Client: The target is large ribosomal subunit protein bL21 from Deinococcus geothermalis.

Target sequence: MFAIIQSGGKQYRVQEGDVVRVETLKGEAGDKLELKPILVGGNDTLLGDEAARFTVNAEIVEHGLGKKIYIRKYKSGIQYRRRNGHRQPYTAIRITSIA

Starting binder: DEERPKISLEEFIEAIKILADIINDPDTKVPPSTLLEIIRDAIKRAERQFSPEDREYLLRLLRKLEEKAERKLRQQ

Predicted structure:
């Protein structure tokens, strides 16, 4: 069984146990979320009101940035300051149940 | 028949619009293969559940989405 959820203007295919990086959400690691699926699939596709009976339960795992930032082992300090402009923030959530 | 199907015609059309929005969204994280699976399932459901007139309309919409999802899959 899978669900499609919408978060931060994007759609994600999720299953129980997945860790998914989504657009940033408010909260701290360990905070629980209830998300409404727009579709539920697997054995039979559920649409609209049929899918609305389900809830996607999730938990915030961490907040992070998608771009790498590693200080080189010799001349990283100055380069680091000059490269800090363009990063993609994310929130990682764990799907705990679809029910 | 007067018995309401699991999904009404109105709800089914809304679902098709949702699928279209996802397919047309360049930022979606839903794989084209998943979208194609869903569209093909919806086609079977439309063939099974609706009158010939309603089904013809729904299939016209769904076949367009199916073609688009197939193109996206081939571009991978």
């Amino acid at each position: 069984m899978f669900a499609i959820i919408q978060s931060g203007g994007k759609q994600y295919r999720v299953q129980e146990g997945d860790v998914v990086r989504v657009e940033t959400l408010k909260g701290e690691a360990g905070d629980k979320l209830e998300l409404k699926p727009i579709l539920v699939g697997g054995n039979d596709t559920l649409l609209g009101d049929e899918a609305a009976r389900f809830t996607v339960n999730a938990e915030i795992v961490e907040h992070g940035l998608g771009k790498k930032i590693y200080i080189r082992k010799y001349k990283s300090g100055i380069q680091y300051r000059r490269r800090n402009g363009h990063r993609q923030p994310y929130t990682a959530i764990r799907i705990t149940s679809i029910a | 028949d007067e018995e309401r199907p699991k999904i009404s015609l109105e709800e089914f059309i809304e679902a098709i619009k949702i699928l279209a929005d996802i397919i047309n969204d360049p930022d979606t994280k839903v794989p084209p293969s998943t979208l194609l699976e869903i569209i093909r399932d919806a086609i079977k459901r439309a063939e099974r559940q609706f009158s010939p007139e309603d089904r013809e309309y729904l299939l016209r919409l769904l076949r367009k989405l199916e073609e688009k999802a197939e193109r996206k899959l081939r571009q991978q």

Consultant: Every structure and effect on binding here is computed by a prediction model, not measured in a laboratory.

Client: The first step is Lys29→Glu. This binder loop residue lies against target Tyr12 and makes a backbone hydrogen bond with target Gln11. Would the swap be expected to raise or lower binding?

Consultant: Neither, most likely, so the start remains the running best. Glu29 keeps those contacts and adds a salt bridge to target Lys10, with no clear predicted benefit.

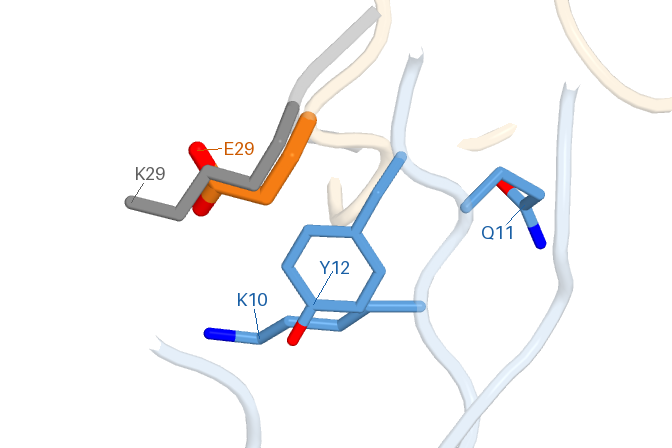
Lys29→Glu beside target Lys10, Gln11 and Tyr12, with the old side chain gray, the new one orange and target residues blue. Each close-up shows one of several predicted models, with close polar atoms joined by dashes; the description keeps to bonds found in a majority of the models.

Client: Glu37→Ala/Asp41→Met replaces two acids in the binder's second helix, neither in steady contact with the target. Is that a stronger or weaker candidate?

Consultant: It seems equivalent in the predictions and is not kept. Ala37 makes no lasting contact, and Met41 only grazes target Phe2, Gly42, Thr45 and Leu46, perhaps too lightly to matter.

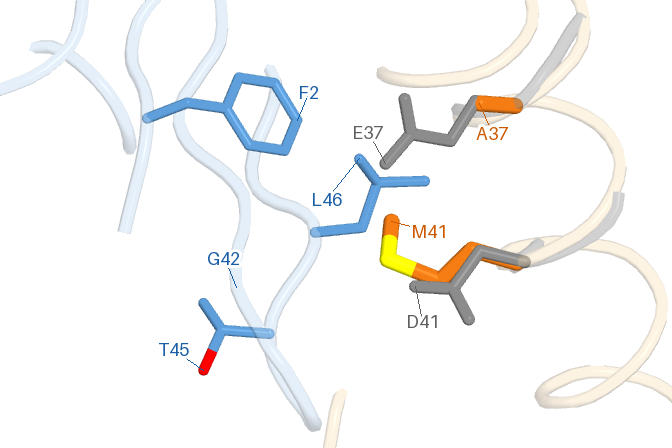
Glu37→Ala/Asp41→Met near target Phe2, Gly42, Thr45 and Leu46, with the old binder laid onto the new pose.

Client: Thr28, in the binder's loop, hydrogen-bonds to target Gln11. Does Thr28→Ser improve the fit?

Consultant: No, predicted binding worsens, so threonine stays. Serine keeps that bond, but binder Val30 loses its backbone bond to Gln11. Threonine's extra methyl group may help hold the loop in shape.

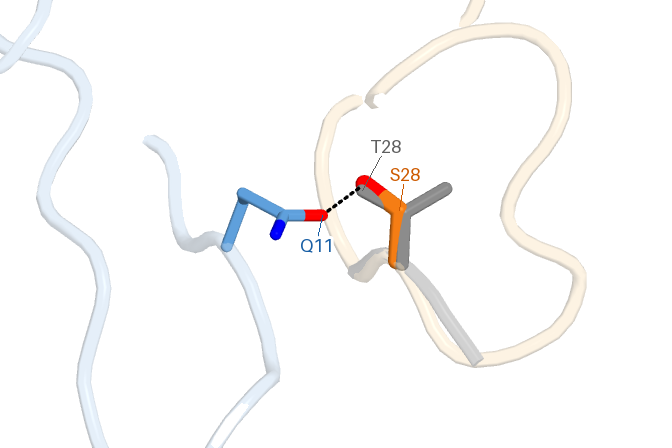
Thr28→Ser beside target Gln11.

Client: Next is Ala15→Lys/Ile22→Arg/Asp41→Ser. In the binder's first helix, Ala15 rests on target Leu47, and Ile22 on target Ile4 and Gln11, while Asp41 has no steady partner. Has predicted binding improved over the running best?

Consultant: No, predicted binding has declined sharply, and the swaps are dropped. The binder can no longer be placed reliably. Long, charged side chains at two largely hydrophobic contacts are a plausible cause, though no single swap can be blamed.

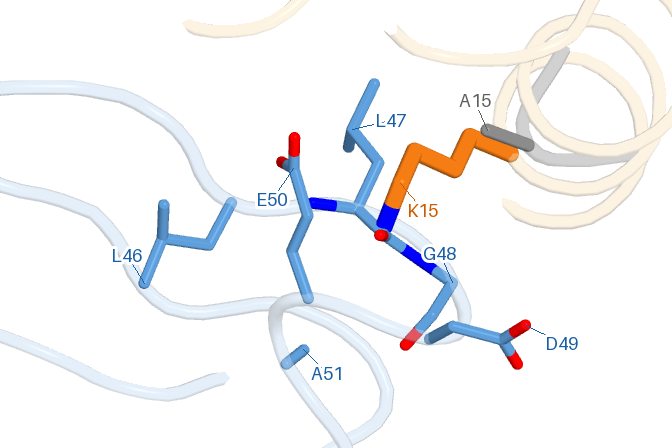
Ala15→Lys near target Leu46 through Ala51, with the variant laid onto the earlier design's pose.

Client: Imagine only Ala15→Gly, removing the methyl group that meets target Leu47. How would modelled affinity compare?

Consultant: Predicted affinity is higher, making this the running best. Gly15 just brushes Leu47, and binder Ile7 leaves it, while binder Arg4 reaches target Asp44 and binder Ile38 meets target Thr45. Glycine usually destabilizes a helix, but here the extra room may let the binder settle differently.

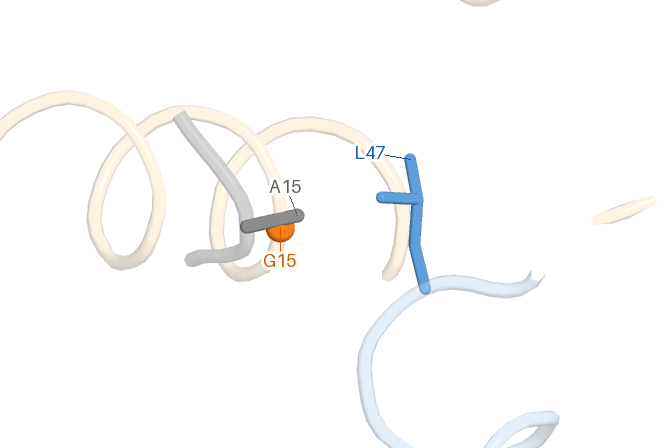
Ala15→Gly beside target Leu47.

Client: In the binder, Glu2 and Ile39 have no steady target contact, and Lys29, still against target Gln11 and Tyr12, now sits near the like charge of target Lys10. Is Glu2→Tyr/Lys29→Glu/Ile39→Val predicted to raise or lower binding?

Consultant: Raise it, the model suggests, and all three are carried forward. Glu29 turns the repulsion into a salt bridge, while Tyr2 and Val39 stay off the interface. Binder Arg45 gains a hydrogen bond to target Thr45's backbone, though binder Thr34 loses one to target Arg13. Lys29→Glu alone made no clear difference earlier, so the credit belongs to the set.

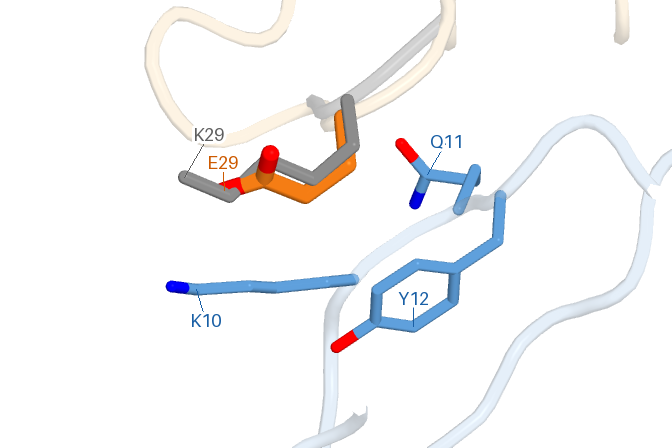
Lys29→Glu beside target Lys10, Gln11 and Tyr12.

Client: Binder Ile22 now lies against target Gln11 and Ile38. Is Ile22→Pro a stronger or weaker candidate?

Consultant: Weaker, by prediction, so isoleucine stays. Proline still meets Gln11 but loses target Ile38. It also lacks the backbone amide hydrogen a helix uses, so it may distort the first helix.

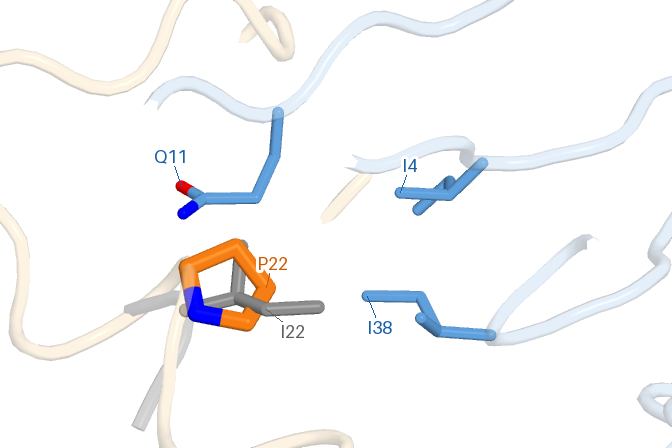
Ile22→Pro near target Ile4, Gln11 and Ile38.

Client: Arg4→Tyr/Asp27→Trp/Thr28→Tyr puts aromatics in the binder's loops. Arg4 forms a salt bridge with target Asp44, Asp27 skims target Lys10, and Thr28 bonds to target Gln11. Does the fit improve?

Consultant: No, predicted binding worsens greatly, with no dependable placement on the target, and the set is discarded. Removing the salt bridge and Thr28's hydroxyl while adding bulk could explain it, but these effects cannot be separated here.

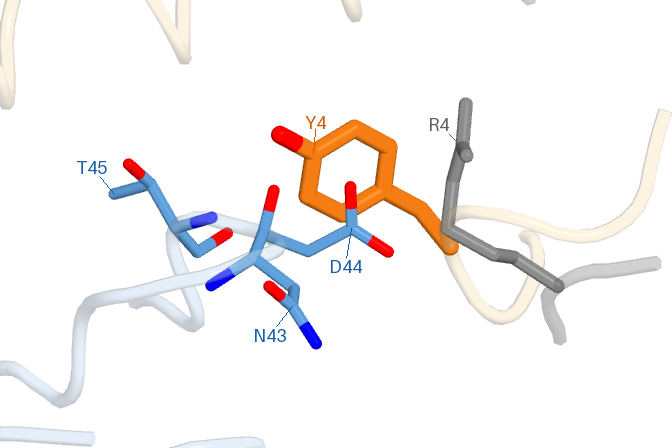
Arg4→Tyr near target Asn43, Asp44 and Thr45, with the variant laid onto the earlier design's pose.

Client: With Asp27→Trp alone, at that glancing contact with target Lys10, has computed binding improved?

Consultant: No, predicted binding is on a par, and the running best stands. Tryptophan also hardly reaches Lys10, so this position seems to have room to spare. That points to the other two swaps, or the combination, in the previous step.

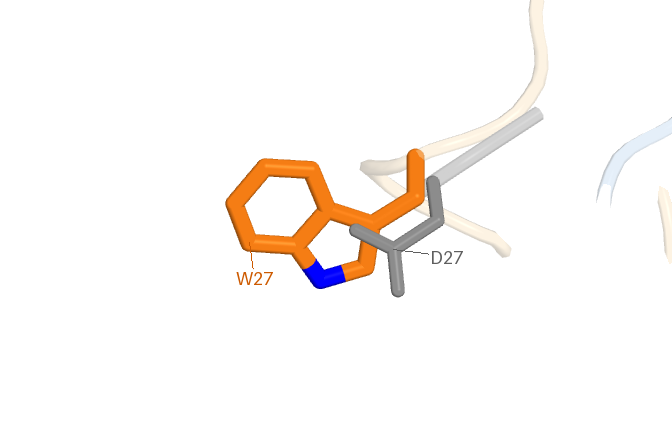
Asp27→Trp, with no target residue close enough to be drawn.

Client: Imagine Asp27→Glu/Asp41→Thr. Binder Asp27 only skims target Lys10, and binder Asp41 only skims target Gly42 and Thr45. How would predicted affinity compare?

Consultant: Expected affinity is higher, and both swaps join the running best. Glu27 remains peripheral, while Thr41 settles against target Asp44 and Thr45. Binder Glu11 bonds to target Asp49's backbone, and binder Thr34 regains target Arg13. A neutral residue may suit the acidic Asp44 better, though the neutral Met41 brought no gain earlier and neither swap is isolated.

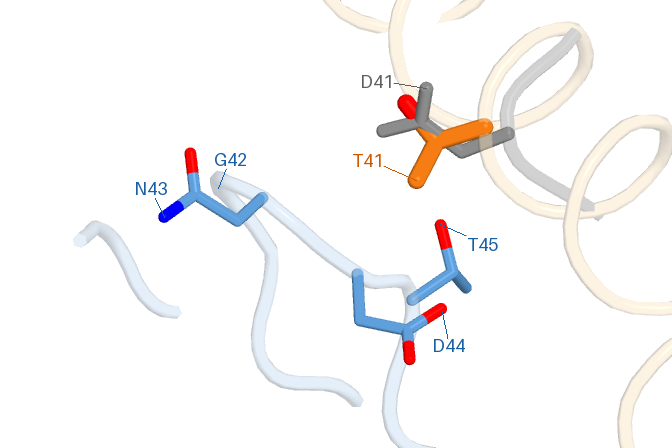
Asp41→Thr beside target Gly42, Asn43, Asp44 and Thr45.

Client: In the binder's loop, Asp25 lightly touches target Gly9 and Gln11, and Thr28 bonds to Gln11. Would Asp25→Gln/Thr28→Asn be expected to raise or lower binding?

Consultant: Lower it, by prediction, so neither is kept. Gln25 bonds to Gly9's backbone and to Gln11, but Asn28 merely rests against Gln11. Binder Val30 loses its backbone bond, and binder Glu11 its hold on target Asp49. The new bonds apparently cannot make up for these losses.

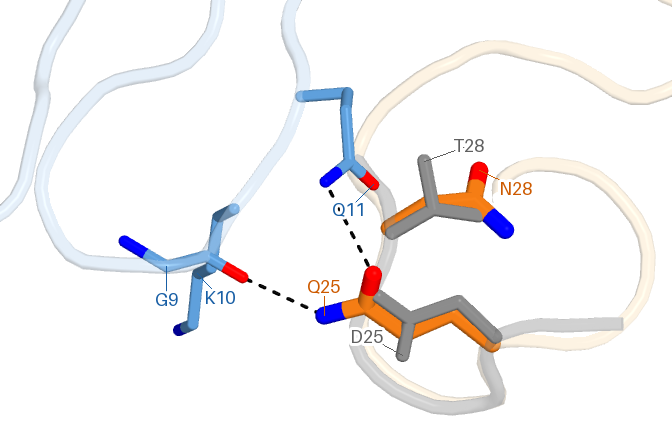
Asp25→Gln/Thr28→Asn beside target Gly9, Lys10 and Gln11.

Client: On the current running best, where binder Thr28 still bonds to target Gln11, is Thr28→Ser a stronger or weaker candidate?

Consultant: Weaker, the predictions suggest, and threonine stays again. Serine keeps the hydrogen bond and nothing else is lost this time, so the contacts do not explain the drop. Threonine's branched shape may matter as well as its hydroxyl.

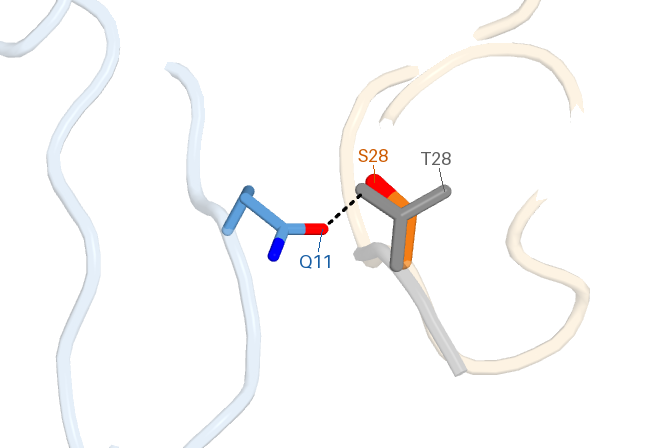
Thr28→Ser next to target Gln11.

Client: Leu19, in the binder's first helix, only grazes target Leu39. Does Leu19→Ser improve the fit?

Consultant: No, computed binding worsens, and leucine remains. Serine grazes Leu39 too, but binder Glu11 loses its bond to target Asp49, and binder Ala42 leaves target Thr45. Leucine may support the binder's own helix packing, which positions those residues.

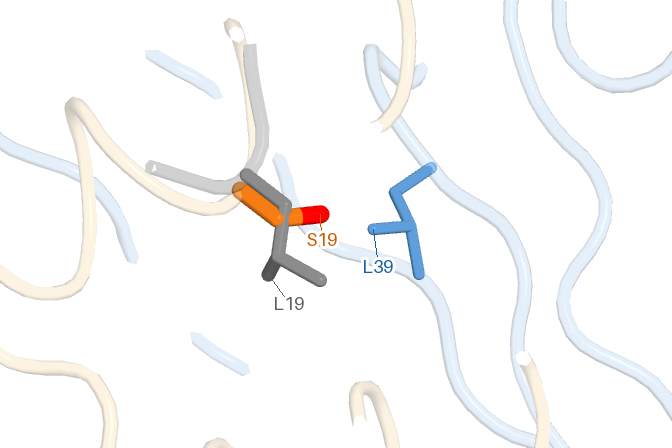
Leu19→Ser near target Leu39.

Client: Ala42, in the binder's second helix, rests on target Thr45. With Ala42→Leu, has modelled binding improved?

Consultant: Yes, predicted binding has improved, and this becomes the running best. Leu42 reaches both Thr45 and target Leu47, probably covering hydrophobic surface that alanine leaves open. Binder Ile7 returns to Leu47, and binder Thr41 now hydrogen-bonds to Thr45, while binder Ile38 loses its backbone bond there.

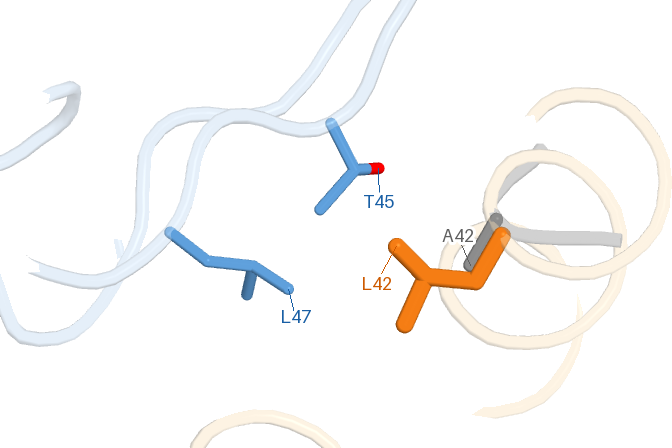
Ala42→Leu beside target Thr45 and Leu47.

Client: Imagine Thr28→Asp, putting a charge where the binder's hydroxyl bonds to target Gln11. How would expected affinity compare?

Consultant: Modelled affinity is lower, so the swap is dropped. Asp28 holds no steady contact, and binder Glu29 and Val30 both lose their backbone bonds to Gln11. That fits threonine helping to align the loop against the target's strand.

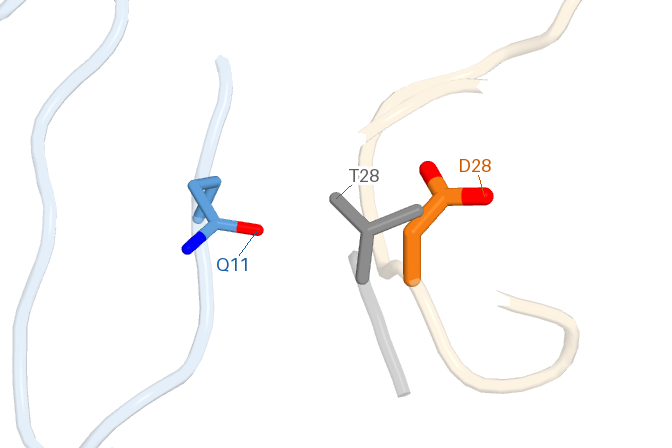
Thr28→Asp near target Gln11.

Client: Binder Val30 nestles among target Ile4, Gln11 and Tyr12, with a backbone bond to Gln11, and binder Leu42 covers target Thr45 and Leu47. Is Val30→Phe/Leu42→Met predicted to raise or lower binding?

Consultant: Lower it greatly, according to the model, and neither is kept. Met42 retains leucine's partners. Phe30 touches target Ile4, Tyr12 and Arg13 but loses Gln11, while binder Thr28's hydrogen bond and Glu29's salt bridge disappear. The ring may be too large for the site, though methionine could contribute.

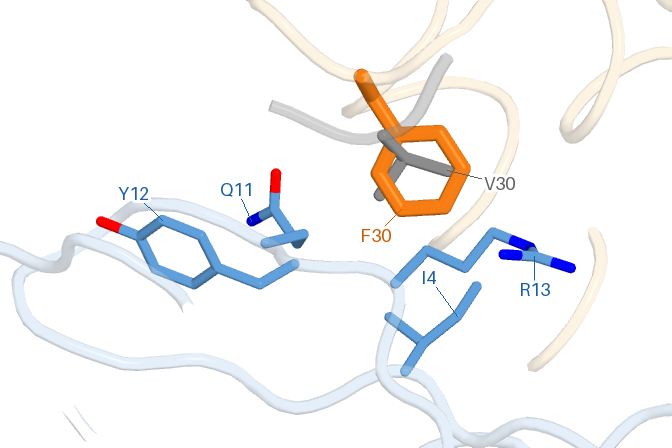
Val30→Phe among target Ile4, Gln11, Tyr12 and Arg13.

Client: Val30→Gln/Arg45→Val changes that same nestled valine, along with binder Arg45, which bonds to target Thr45's backbone and forms a salt bridge with target Glu50. Is that a stronger or weaker candidate?

Consultant: Far weaker in the predictions, with no trustworthy binding arrangement, so the running best stands. A polar side chain probably suits valine's hydrophobic site poorly, and Val45 cannot make arginine's polar interactions. Either or both could be responsible.

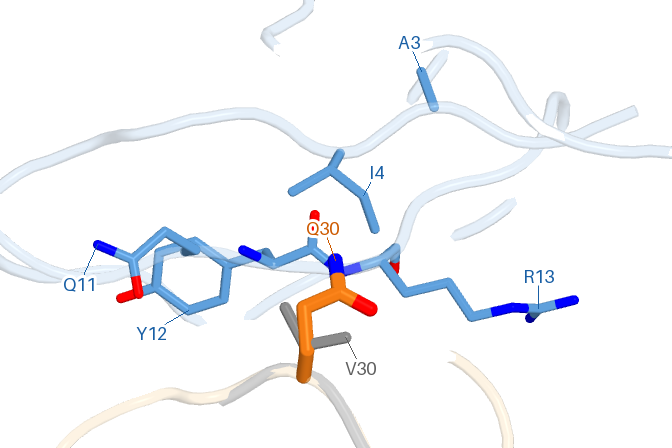
Val30→Gln near target Ala3, Ile4, Gln11, Tyr12 and Arg13, with the variant laid onto the earlier design's pose.

Client: Which design is best overall?

Consultant: The one carrying Glu2→Tyr/Ala15→Gly/Asp27→Glu/Lys29→Glu/Ile39→Val/Asp41→Thr/Ala42→Leu. It is predicted to bind far better than the start, with a confidently modelled interface.

Final binder: DYERPKISLEEFIEGIKILADIINDPETEVPPSTLLEIVRTLIKRAERQFSPEDREYLLRLLRKLEEKAERKLRQQ

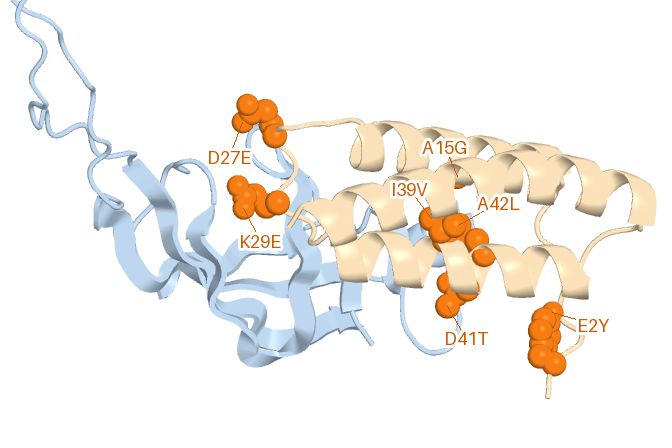
The whole final complex, with the target pale blue, the binder pale orange and side chains that differ from the start shown as orange spheres.

Client: What does this target want from a binder?

Consultant: The predictions favor a loop aligned with the target's Lys10 to Arg13 strand. Binder Thr28 offers a hydroxyl to Gln11, Glu29 and Val30 pair with its backbone, and the compact valine fits against target Ile4 and Tyr12. An acid at binder position 29 complements Lys10, though it shows no gain alone. Nearby, the binder's hydrophobic Ile22 meets target Ile38, and its own Ile38 covers target Phe2, Ile4 and Leu39.

Along the target's Asp44 to Glu50 stretch, they favor glycine at binder position 15 and leucine at 42, each a gain by itself. The best design also has a small polar residue, Thr41, bonding to target Thr45, and positive charges, Arg45 and Arg48, facing target Glu50 and Asp44.

They argue against serine or aspartate at binder position 28, proline at 22 and serine at 19. Long charged residues at 15 and 22, bulky or polar ones at 30, and loss of the arginine at 4 or 45 also look risky, though that evidence comes only from combined swaps.